The target is an Hpt domain-containing protein from Thiomicrorhabdus.

Target sequence: MHVDIDNLDMLKDIIGEELTDVLNIYMETTPDIILKLQEAVATQSVSTVESQAHTLKGSAANIGANQLSMISAELEQKAKHSDMDSLPGLLSKIETESKAVELALADYIKTF

Starting nanobody, numbered sequentially along the chain: EVQLVESGGGLVQTGGSLRLSCTASGSFFIFPFMGWYRQVPGTQYELVAGIRVSGRTKYEDSVKGRFTISRDNAKNTLYLQMNSLKPEDTGMYYCAGTTLRTLEESWGQGTQVTVSS

Predicted starting complex, target first:
């Protein structure tokens, strides 16, 4: 699963319809993070890759996108250690997983 | 782990204004609820102003009309605009937010506000 639905259901029970506001903010802000990652990988700006990957790792974890968070953590670590050869492949995995996460979140929001 | 860092406190005369800022460091973080709390000497912490992710706000009665809370979700930053300050507003001001994953509160270290006569 791209998103932990059981975790989202528990959060919905606690904060109600405001979970929709949280998820919409995630979906509104994540494209900019991905765009910055794409630019930073292309220009080999490892410090920017590290910081943006760190942000995505935290954002994804917060909404239960555990696989996306794990890939982002790997990108962060590879950038931290200047493993430039690994960055494009990890970015590609992030792009694919992020699209799947956004689709899953959009479907989840329909259940409100 | 998310850390909250306050700034903007200081010494100001009665009738003056201050703007407090609170920035979340580290990963991008979405707080369903954020607030400013103050500790008045000899009392417990009190909520001064709060804001929810929906944009809904609430204010302690003594600050209504003088203080304005706002948040910038893209910057993970919380603001408190404090106008028409009174000596009674003197205290240590703390930023706090409720984390999404655990619904536990994260607190900053505080910023001192001192309003002189």
């Amino acid at each position: 699963m791209h998103v932990d639905i059981d975790n989202l259901d528990m959060l919905k029970d606690i904060i109600g319809e405001e979970l929709t506001d949280v998820l919409n903010i995630y979906m509104e802000t994540t494209p900019d993070i991905i765009l910055k990652l794409q630019e930073a990988v292309a220009t080999q700006s490892v410090s920017t890759v590290e910081s943006q990957a760190h942000t995505l790792k935290g954002s994804a974890a917060n909404i239960g996108a555990n696989q996306l968070s794990m890939i982002s953590a790997e990108l962060e670590q590879k950038a931290k250690h200047s493993d430039m050869d690994s960055l494009p492949g990890l970015l590609s995995k992030i792009e694919t997983e992020s699209k799947a996460v956004e689709l899953a979140l959009a479907d989840y929001i329909k259940t409100f | 782990e998310v850390q909250l860092v306050e700034s903007g406190g200081g010494l100001v005369q009665t009738g003056g204004s201050l703007r407090l800022s609170c920035t979340a460091s580290g990963s991008f973080f979405i707080f369903p609820f954020m607030g400013w709390y103050r500790q008045v000497p000899g009392t417990q912490y009190e909520l001064v102003a709060g804001i929810r992710v929906s944009g809904r706000t609430k204010y302690e009665d003594s600050v209504k009309g003088r203080f304005t809370i706002s948040r910038d979700n893209a910057k993970n930053t919380l603001y408190l605009q404090m106008n028409s300050l009174k000596p009674e507003d003197t205290g240590m001001y703390y930023c706090a937010g409720t984390t999404l994953r655990t619904l536990e509160e994260s607190w900053g270290q505080g910023t001192q506000v001192t309003v002189s006569s």

All structures and effects described here are computed predictions, and real binding may differ.

## Round 1: Leu103

What happens when L103V shortens a side chain in the nanobody's CDR3?

Result: The substitution is predicted to weaken binding. Leu103 rests against the target's Ile14, while the valine variant has no reliable pose. Valine may be too short to reach this hydrophobic partner. The starting design remains the template, the best design so far, on which each round builds.

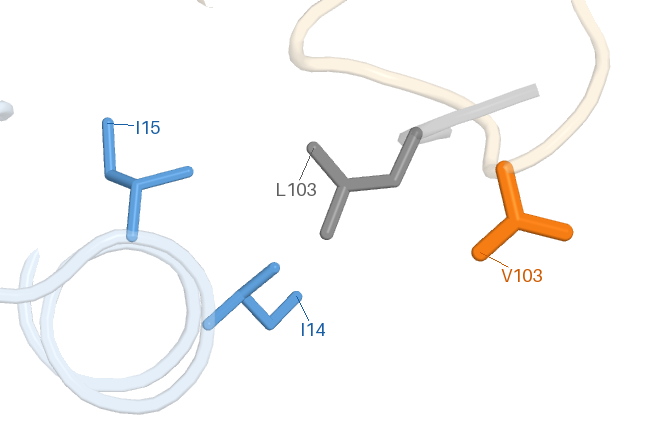
L103V near the target's Ile14 and Ile15, with the old side chain gray, the new one orange and target residues blue. The close-ups each come from a single predicted structure, whose polar contacts are dashed; a bond that most other predictions lack is treated as absent in the text.

## Round 2: Ile30 and Val53

How do two threonines fare, I30T in CDR1 and V53T in CDR2?

Result: Predicted binding weakens sharply, and the template stays. Ile30 sits against the target's Val22 and Tyr26, and Val53 against its Glu18, Asp21 and Val22. The variant cannot be placed with confidence. Hydroxyls may be unwelcome around Val22, though either substitution could be responsible.

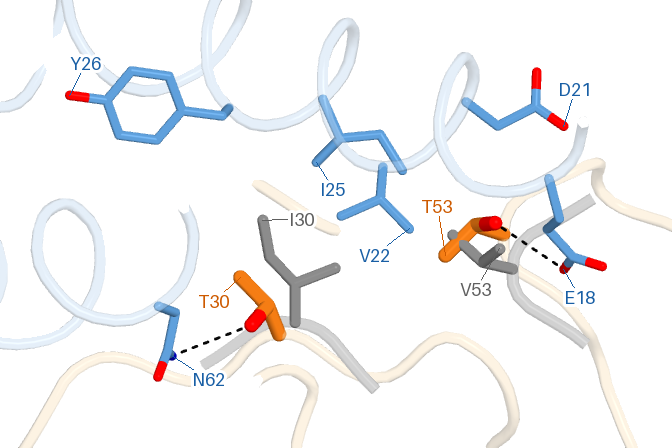
I30T and V53T near the target's Glu18, Asp21, Val22 and Tyr26.

## Round 3: Ile30 and Val53 again

What about larger residues at the same positions, I30R and V53F?

Result: This pair is also predicted to weaken binding greatly, and is dropped. No dependable pose emerges. Arginine brings charge to a hydrophobic contact and phenylalanine puts a ring where a compact valine fits, so both are plausible causes.

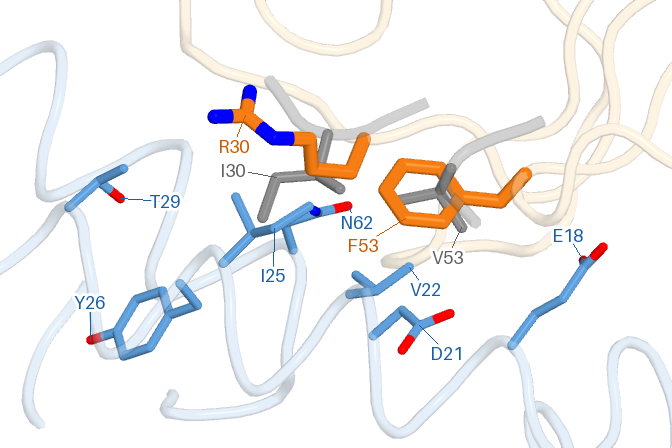
I30R and V53F beside the target's Asp21, Val22, Ile25 and Tyr26.

## Round 4: Pro32 and Val53

How does V53F do alongside P32I in CDR1?

Result: Much weaker binding is predicted, so neither is kept. Pro32 touches the target's Ile15 in the template, but the variant's position is too uncertain to show what replaces that contact. Sharing V53F with round 3 casts suspicion on the ring without isolating it.

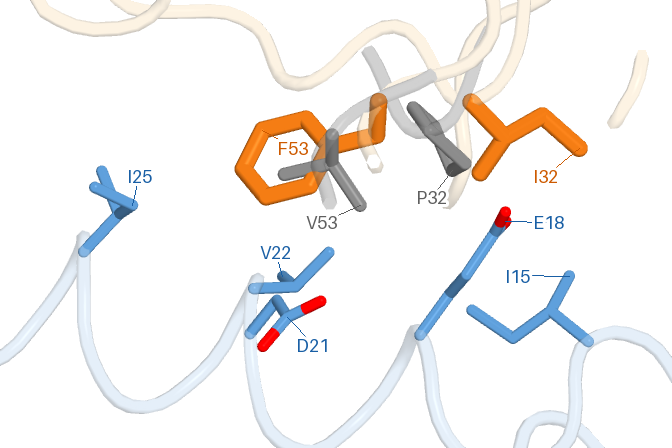
P32I and V53F near the target's Ile15, Glu18 and Val22.

## Round 5: Phe28 and Pro32

What if P32I is paired with F28I, also in CDR1?

Result: Together they are predicted to strengthen binding, and both enter the template. Phe28 lay against the target's Thr29 and Thr55. Ile28 meets Tyr26, Thr29 and Ser59 instead, and its backbone hydrogen-bonds to Ser59. Ile32 keeps the contact with Ile15, while the nanobody's Ser27 gains a hydrogen bond to the target's Asn62.

A smaller residue at 28 may let the loop settle closer, although the credit belongs to the pair.

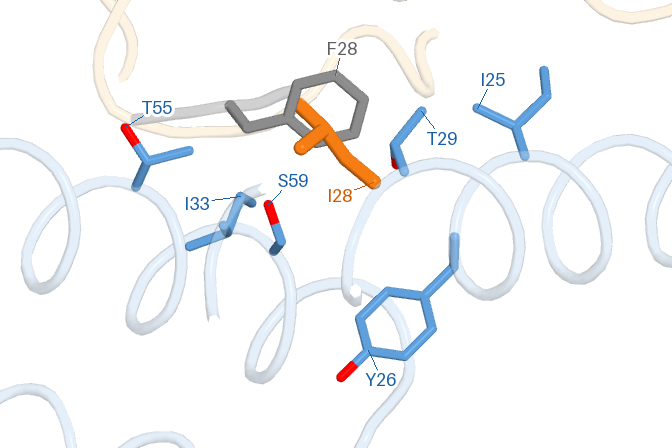
F28I among the target's Tyr26, Thr29, Thr55 and Ser59.

## Round 6: Ser54

What does a negative charge in CDR2, S54D, do?

Result: It is predicted to weaken binding severely, and serine stays. Ser54 touches and hydrogen-bonds to the target's Glu18, whereas the variant has no trustworthy pose. Aspartate cannot normally donate that side-chain bond and is probably repelled by Glu18 and nearby Asp21.

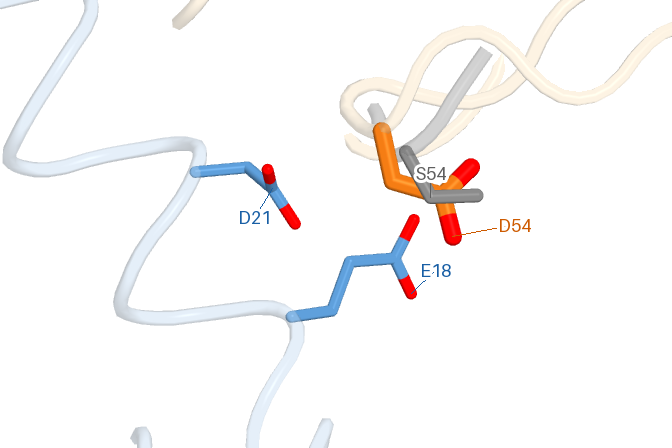
S54D next to the target's Glu18 and Asp21.

## Round 7: Phe29 and Val53

What follows from F29L in CDR1 with V53P in CDR2?

Result: Binding is expected to weaken substantially, leaving the template as it is. Phe29 only grazes the target's Ile25 at this stage, while Val53 lies against Glu18, Asp21 and Val22. Proline could distort CDR2, but with two changes and no clear pose, the cause remains open.

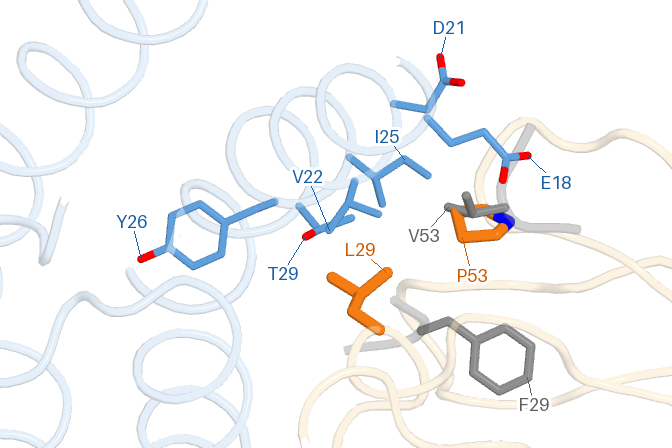
F29L and V53P near the target's Glu18, Asp21, Val22 and Ile25.

## Round 8: Ile30 and Leu100

How does the nanobody respond to I30L in CDR1 and L100M in CDR3?

Result: The pair is predicted to strengthen binding and becomes the new template. Met100 retains leucine's contacts with the target's Leu11, Val22 and Asn62 and adds Ile15, plausibly through its longer, flexible chain. Leu30 touches only Asn62, where Ile30 also reached Val22 and Ile25.

The pose shifts, bringing the nanobody's Phe29 against the target's Val22, Ile25 and Tyr26. Ser27 and Ile28 give up their hydrogen bonds, and Ile28 leaves Tyr26. Better hydrophobic packing seems to outweigh those losses, though neither substitution can be credited alone.

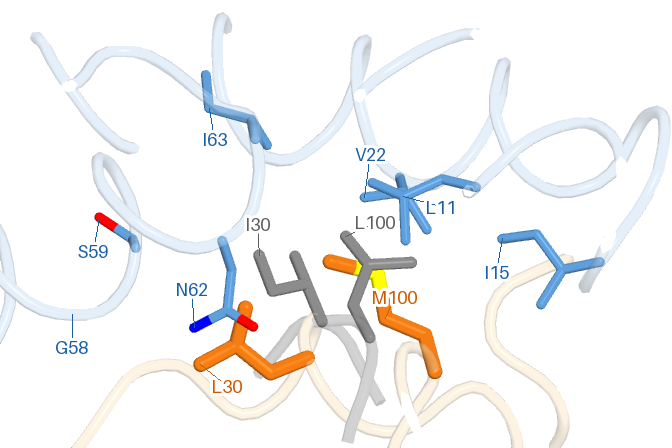
I30L and L100M with the target's Leu11, Ile15, Val22 and Asn62.

## Round 9: Leu30

What is the effect of an aromatic ring at position 30, L30Y?

Result: The prediction is weaker binding, so leucine remains. Tyr30 lies against the target's Asn62 just as Leu30 does, and the contacts do not explain the difference.

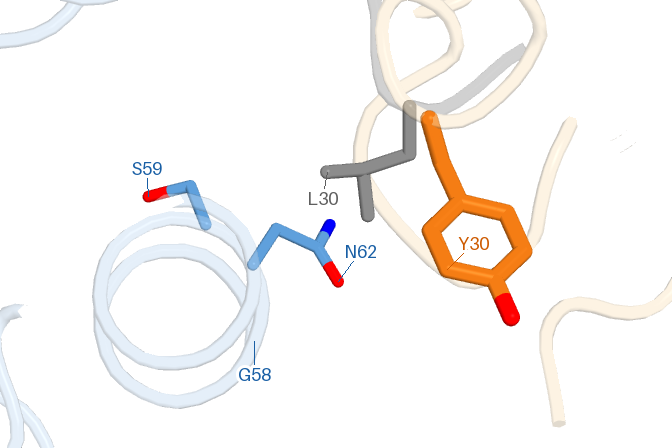
L30Y beside the target's Gly58, Ser59 and Asn62.

## Round 10: Leu30 again

And a small, polar residue there, L30T?

Result: A large loss of binding strength is predicted, and the template holds. Thr30 hardly reaches the target's Asn62. The nanobody's Phe29 loses Val22 and Tyr26, and Val53 loses Asp21, while Ile32 picks up Glu18. Together with round 9, this suggests that a medium-sized aliphatic residue best supports the surrounding packing.

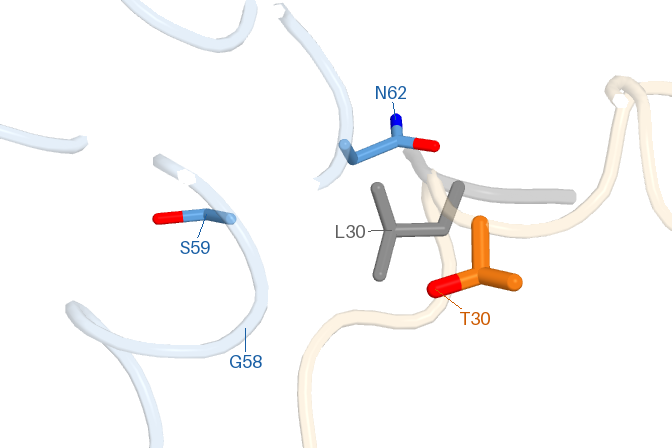
L30T near the target's Gly58, Ser59 and Asn62.

## Round 11: Gly26 and Arg52

How do G26E in CDR1 and R52S in CDR2 perform together?

Result: They are predicted to weaken binding considerably and are discarded. Gly26 has no steady contact, but Arg52 forms a salt bridge with the target's Glu18, which serine cannot do. That is the likelier cause, although the variant's pose is unresolved and replacing glycine could also strain CDR1.

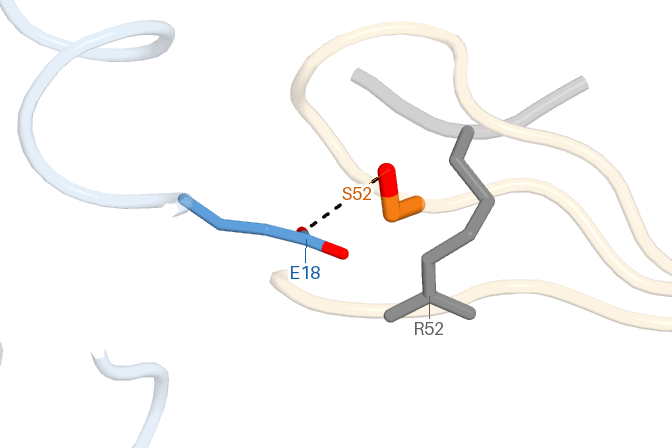
R52S opposite the target's Glu18.

## Round 12: Ser54

What does a bulky residue in CDR2, S54Y, bring?

Result: Binding is predicted to become far weaker, so Ser54 is retained. By now the serine only brushes the target's Glu18 and Asp21, yet tyrosine leaves no convincing pose. Considering S54D too, this spot probably suits something small and uncharged.

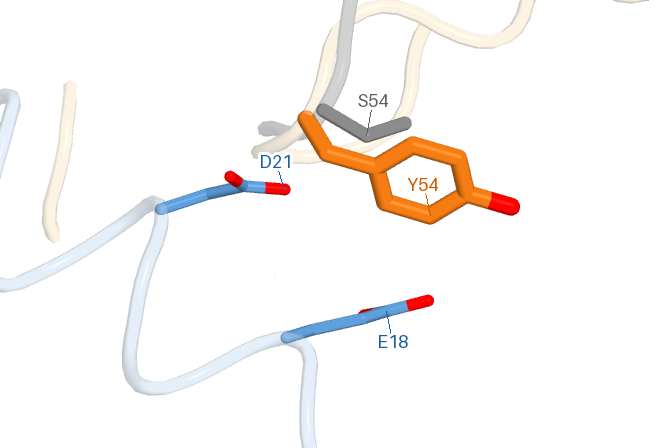
S54Y by the target's Glu18 and Asp21.

## Round 13: Met100

How does a branched side chain, M100I, compare in CDR3?

Result: Isoleucine is predicted to weaken binding, and methionine stays. Ile100 keeps the target's Val22 and Asn62 but misses Leu11 and Ile15. The pose shifts, restoring the contacts that the nanobody's Ser27 and Ile28 lost in round 8 and pulling Phe29 off Val22, Ile25 and Tyr26. Methionine's reach therefore seems to help set the whole pose.

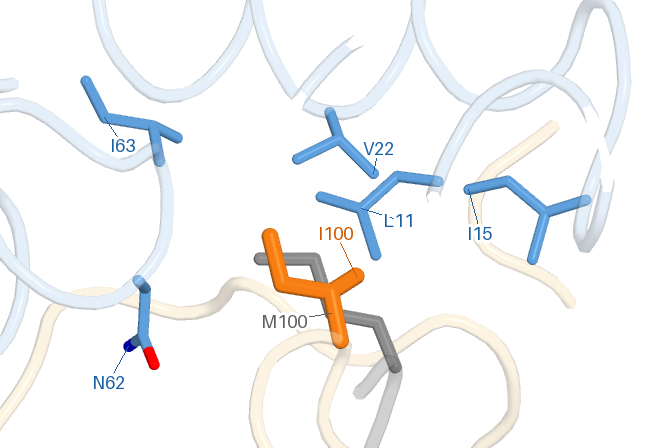
M100I among the target's Leu11, Ile15, Val22 and Asn62.

## Round 14: Met100 again

What about the largest side chain, M100W?

Result: Predicted binding weakens markedly, and the template is unchanged. Trp100 touches the same target residues as methionine, and the nanobody's Ile32 gains Glu18. However, Leu30 loses the target's Asn62, and Arg101 loses its hydrogen bond to Asn7. The rigid ring may fill the site at its neighbors' expense.

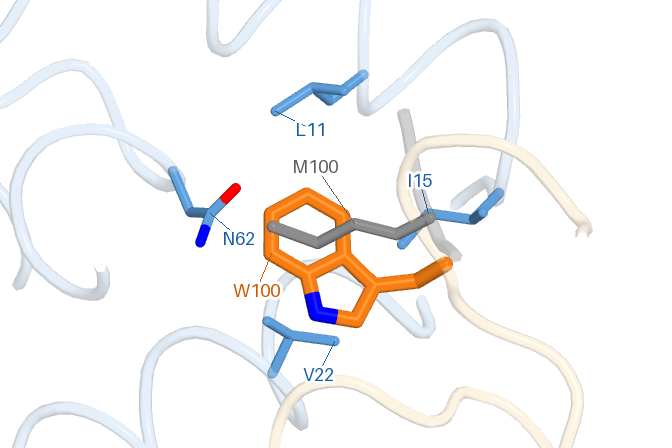
M100W against the target's Leu11, Ile15, Val22 and Asn62.

## Round 15: Val53

What happens with a longer hydrophobic residue in CDR2, V53M?

Result: The substitution is predicted to weaken binding greatly and is set aside. Met53 keeps the target's Val22 and reaches Ile25, but gives up Glu18 and Asp21. On the nanobody, Ile32 gains Glu18, while Phe29 loses Val22 and framework residue Asn73 loses Ile25. Valine's compact, nonpolar shape seems to matter, consistent with the paired variants carrying threonine, phenylalanine or proline.

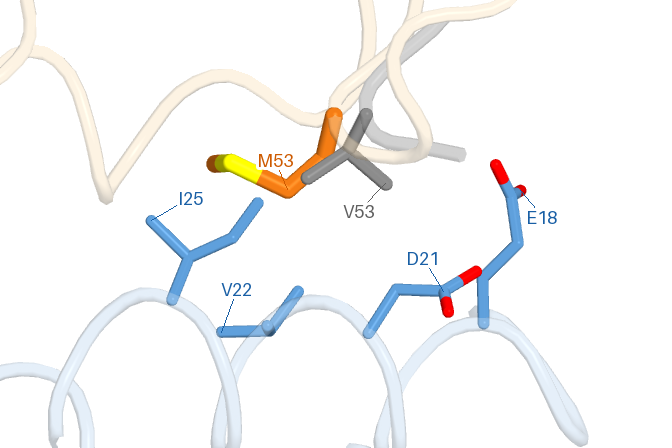
V53M near the target's Glu18, Asp21, Val22 and Ile25.

## Round 16: Phe29

What does adding a hydroxyl in CDR1, F29Y, change?

Result: Tyrosine is predicted to strengthen binding and joins the template. It preserves phenylalanine's packing against the target's Val22, Ile25 and Tyr26, while the contact with Ser59 passes to the nanobody's Leu30. No new hydrogen bond appears, so the gain may reflect a subtly better fit, which the contacts do not fully explain.

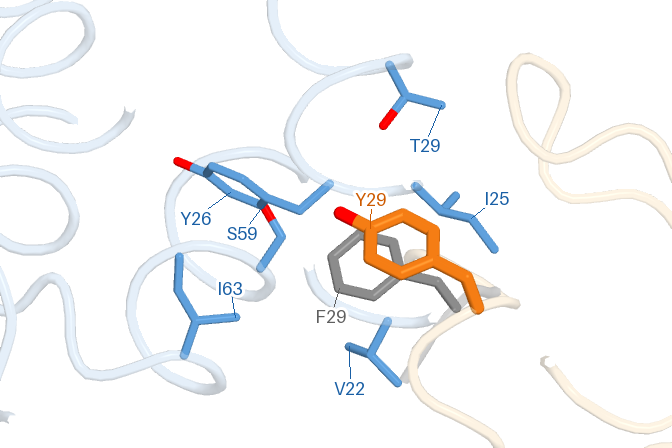
F29Y among the target's Val22, Ile25, Tyr26 and Ser59.

## Round 17: Ser27 and Tyr29

How do two positive charges in CDR1, S27R and Y29K, fare?

Result: The pair is predicted to weaken binding drastically and is not adopted. Ser27 only skims the target's Thr55 and Ser59, whereas Tyr29 covers Val22, Ile25 and Tyr26. The variant has no credible pose. Trading a ring for a charge on that hydrophobic patch is the likelier problem, though Arg27 may contribute.

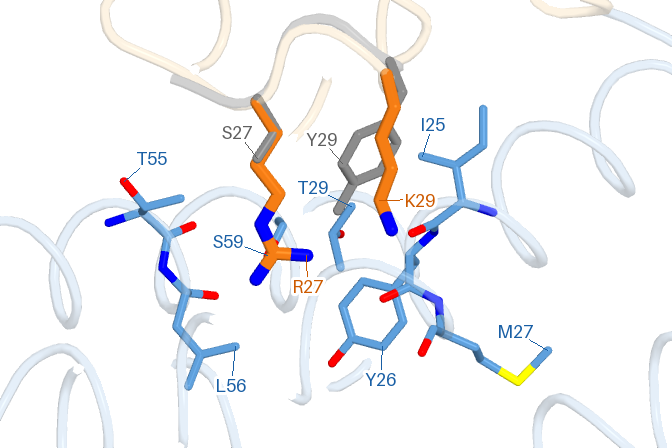
S27R and Y29K, laid onto the earlier design's pose, near the target's Ile25, Tyr26, Thr55 and Ser59.

## What this target wants

The best design comes from round 16 and carries F28I, F29Y, I30L, P32I and L100M. It has a confidently modelled interface and is predicted to bind far more strongly than the starting nanobody.

Final sequence: EVQLVESGGGLVQTGGSLRLSCTASGSIYLFIFMGWYRQVPGTQYELVAGIRVSGRTKYEDSVKGRFTISRDNAKNTLYLQMNSLKPEDTGMYYCAGTTMRTLEESWGQGTQVTVSS

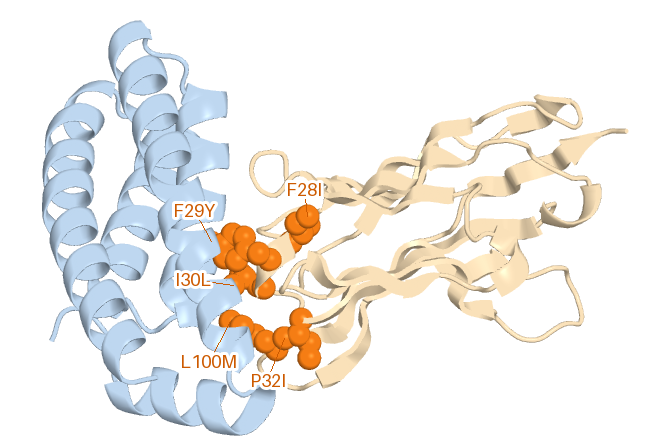
The final complex, with the target pale blue, the nanobody pale orange and side chains that differ from the start as orange spheres.

The predictions favor well-fitted hydrophobic cover of the target's helices. On the nanobody, that means an aromatic ring at 29, preferably tyrosine, over the target's Val22, Ile25 and Tyr26, and a flexible methionine at 100 spanning Leu11, Ile15, Val22 and Asn62. Compact Val53 also meets Val22. Leu30 lies against the target's Ser59 and Asn62, Ile32 against Ile15, and Leu103 against Ile14.

Polar contacts complete the modelled interface: the nanobody's Arg52 pairs with the target's Glu18, and Arg101 hydrogen-bonds to Asn7 and the backbone of Asn62.

The predictions argue against acid or bulk at 54, threonine or tyrosine at 30, a longer chain at 53, isoleucine or tryptophan at 100, and shortening 103. Paired substitutions also caution against removing Arg52 or putting charge at 29. Throughout, they favor side chains that reach their own partners while leaving their neighbors' packing intact.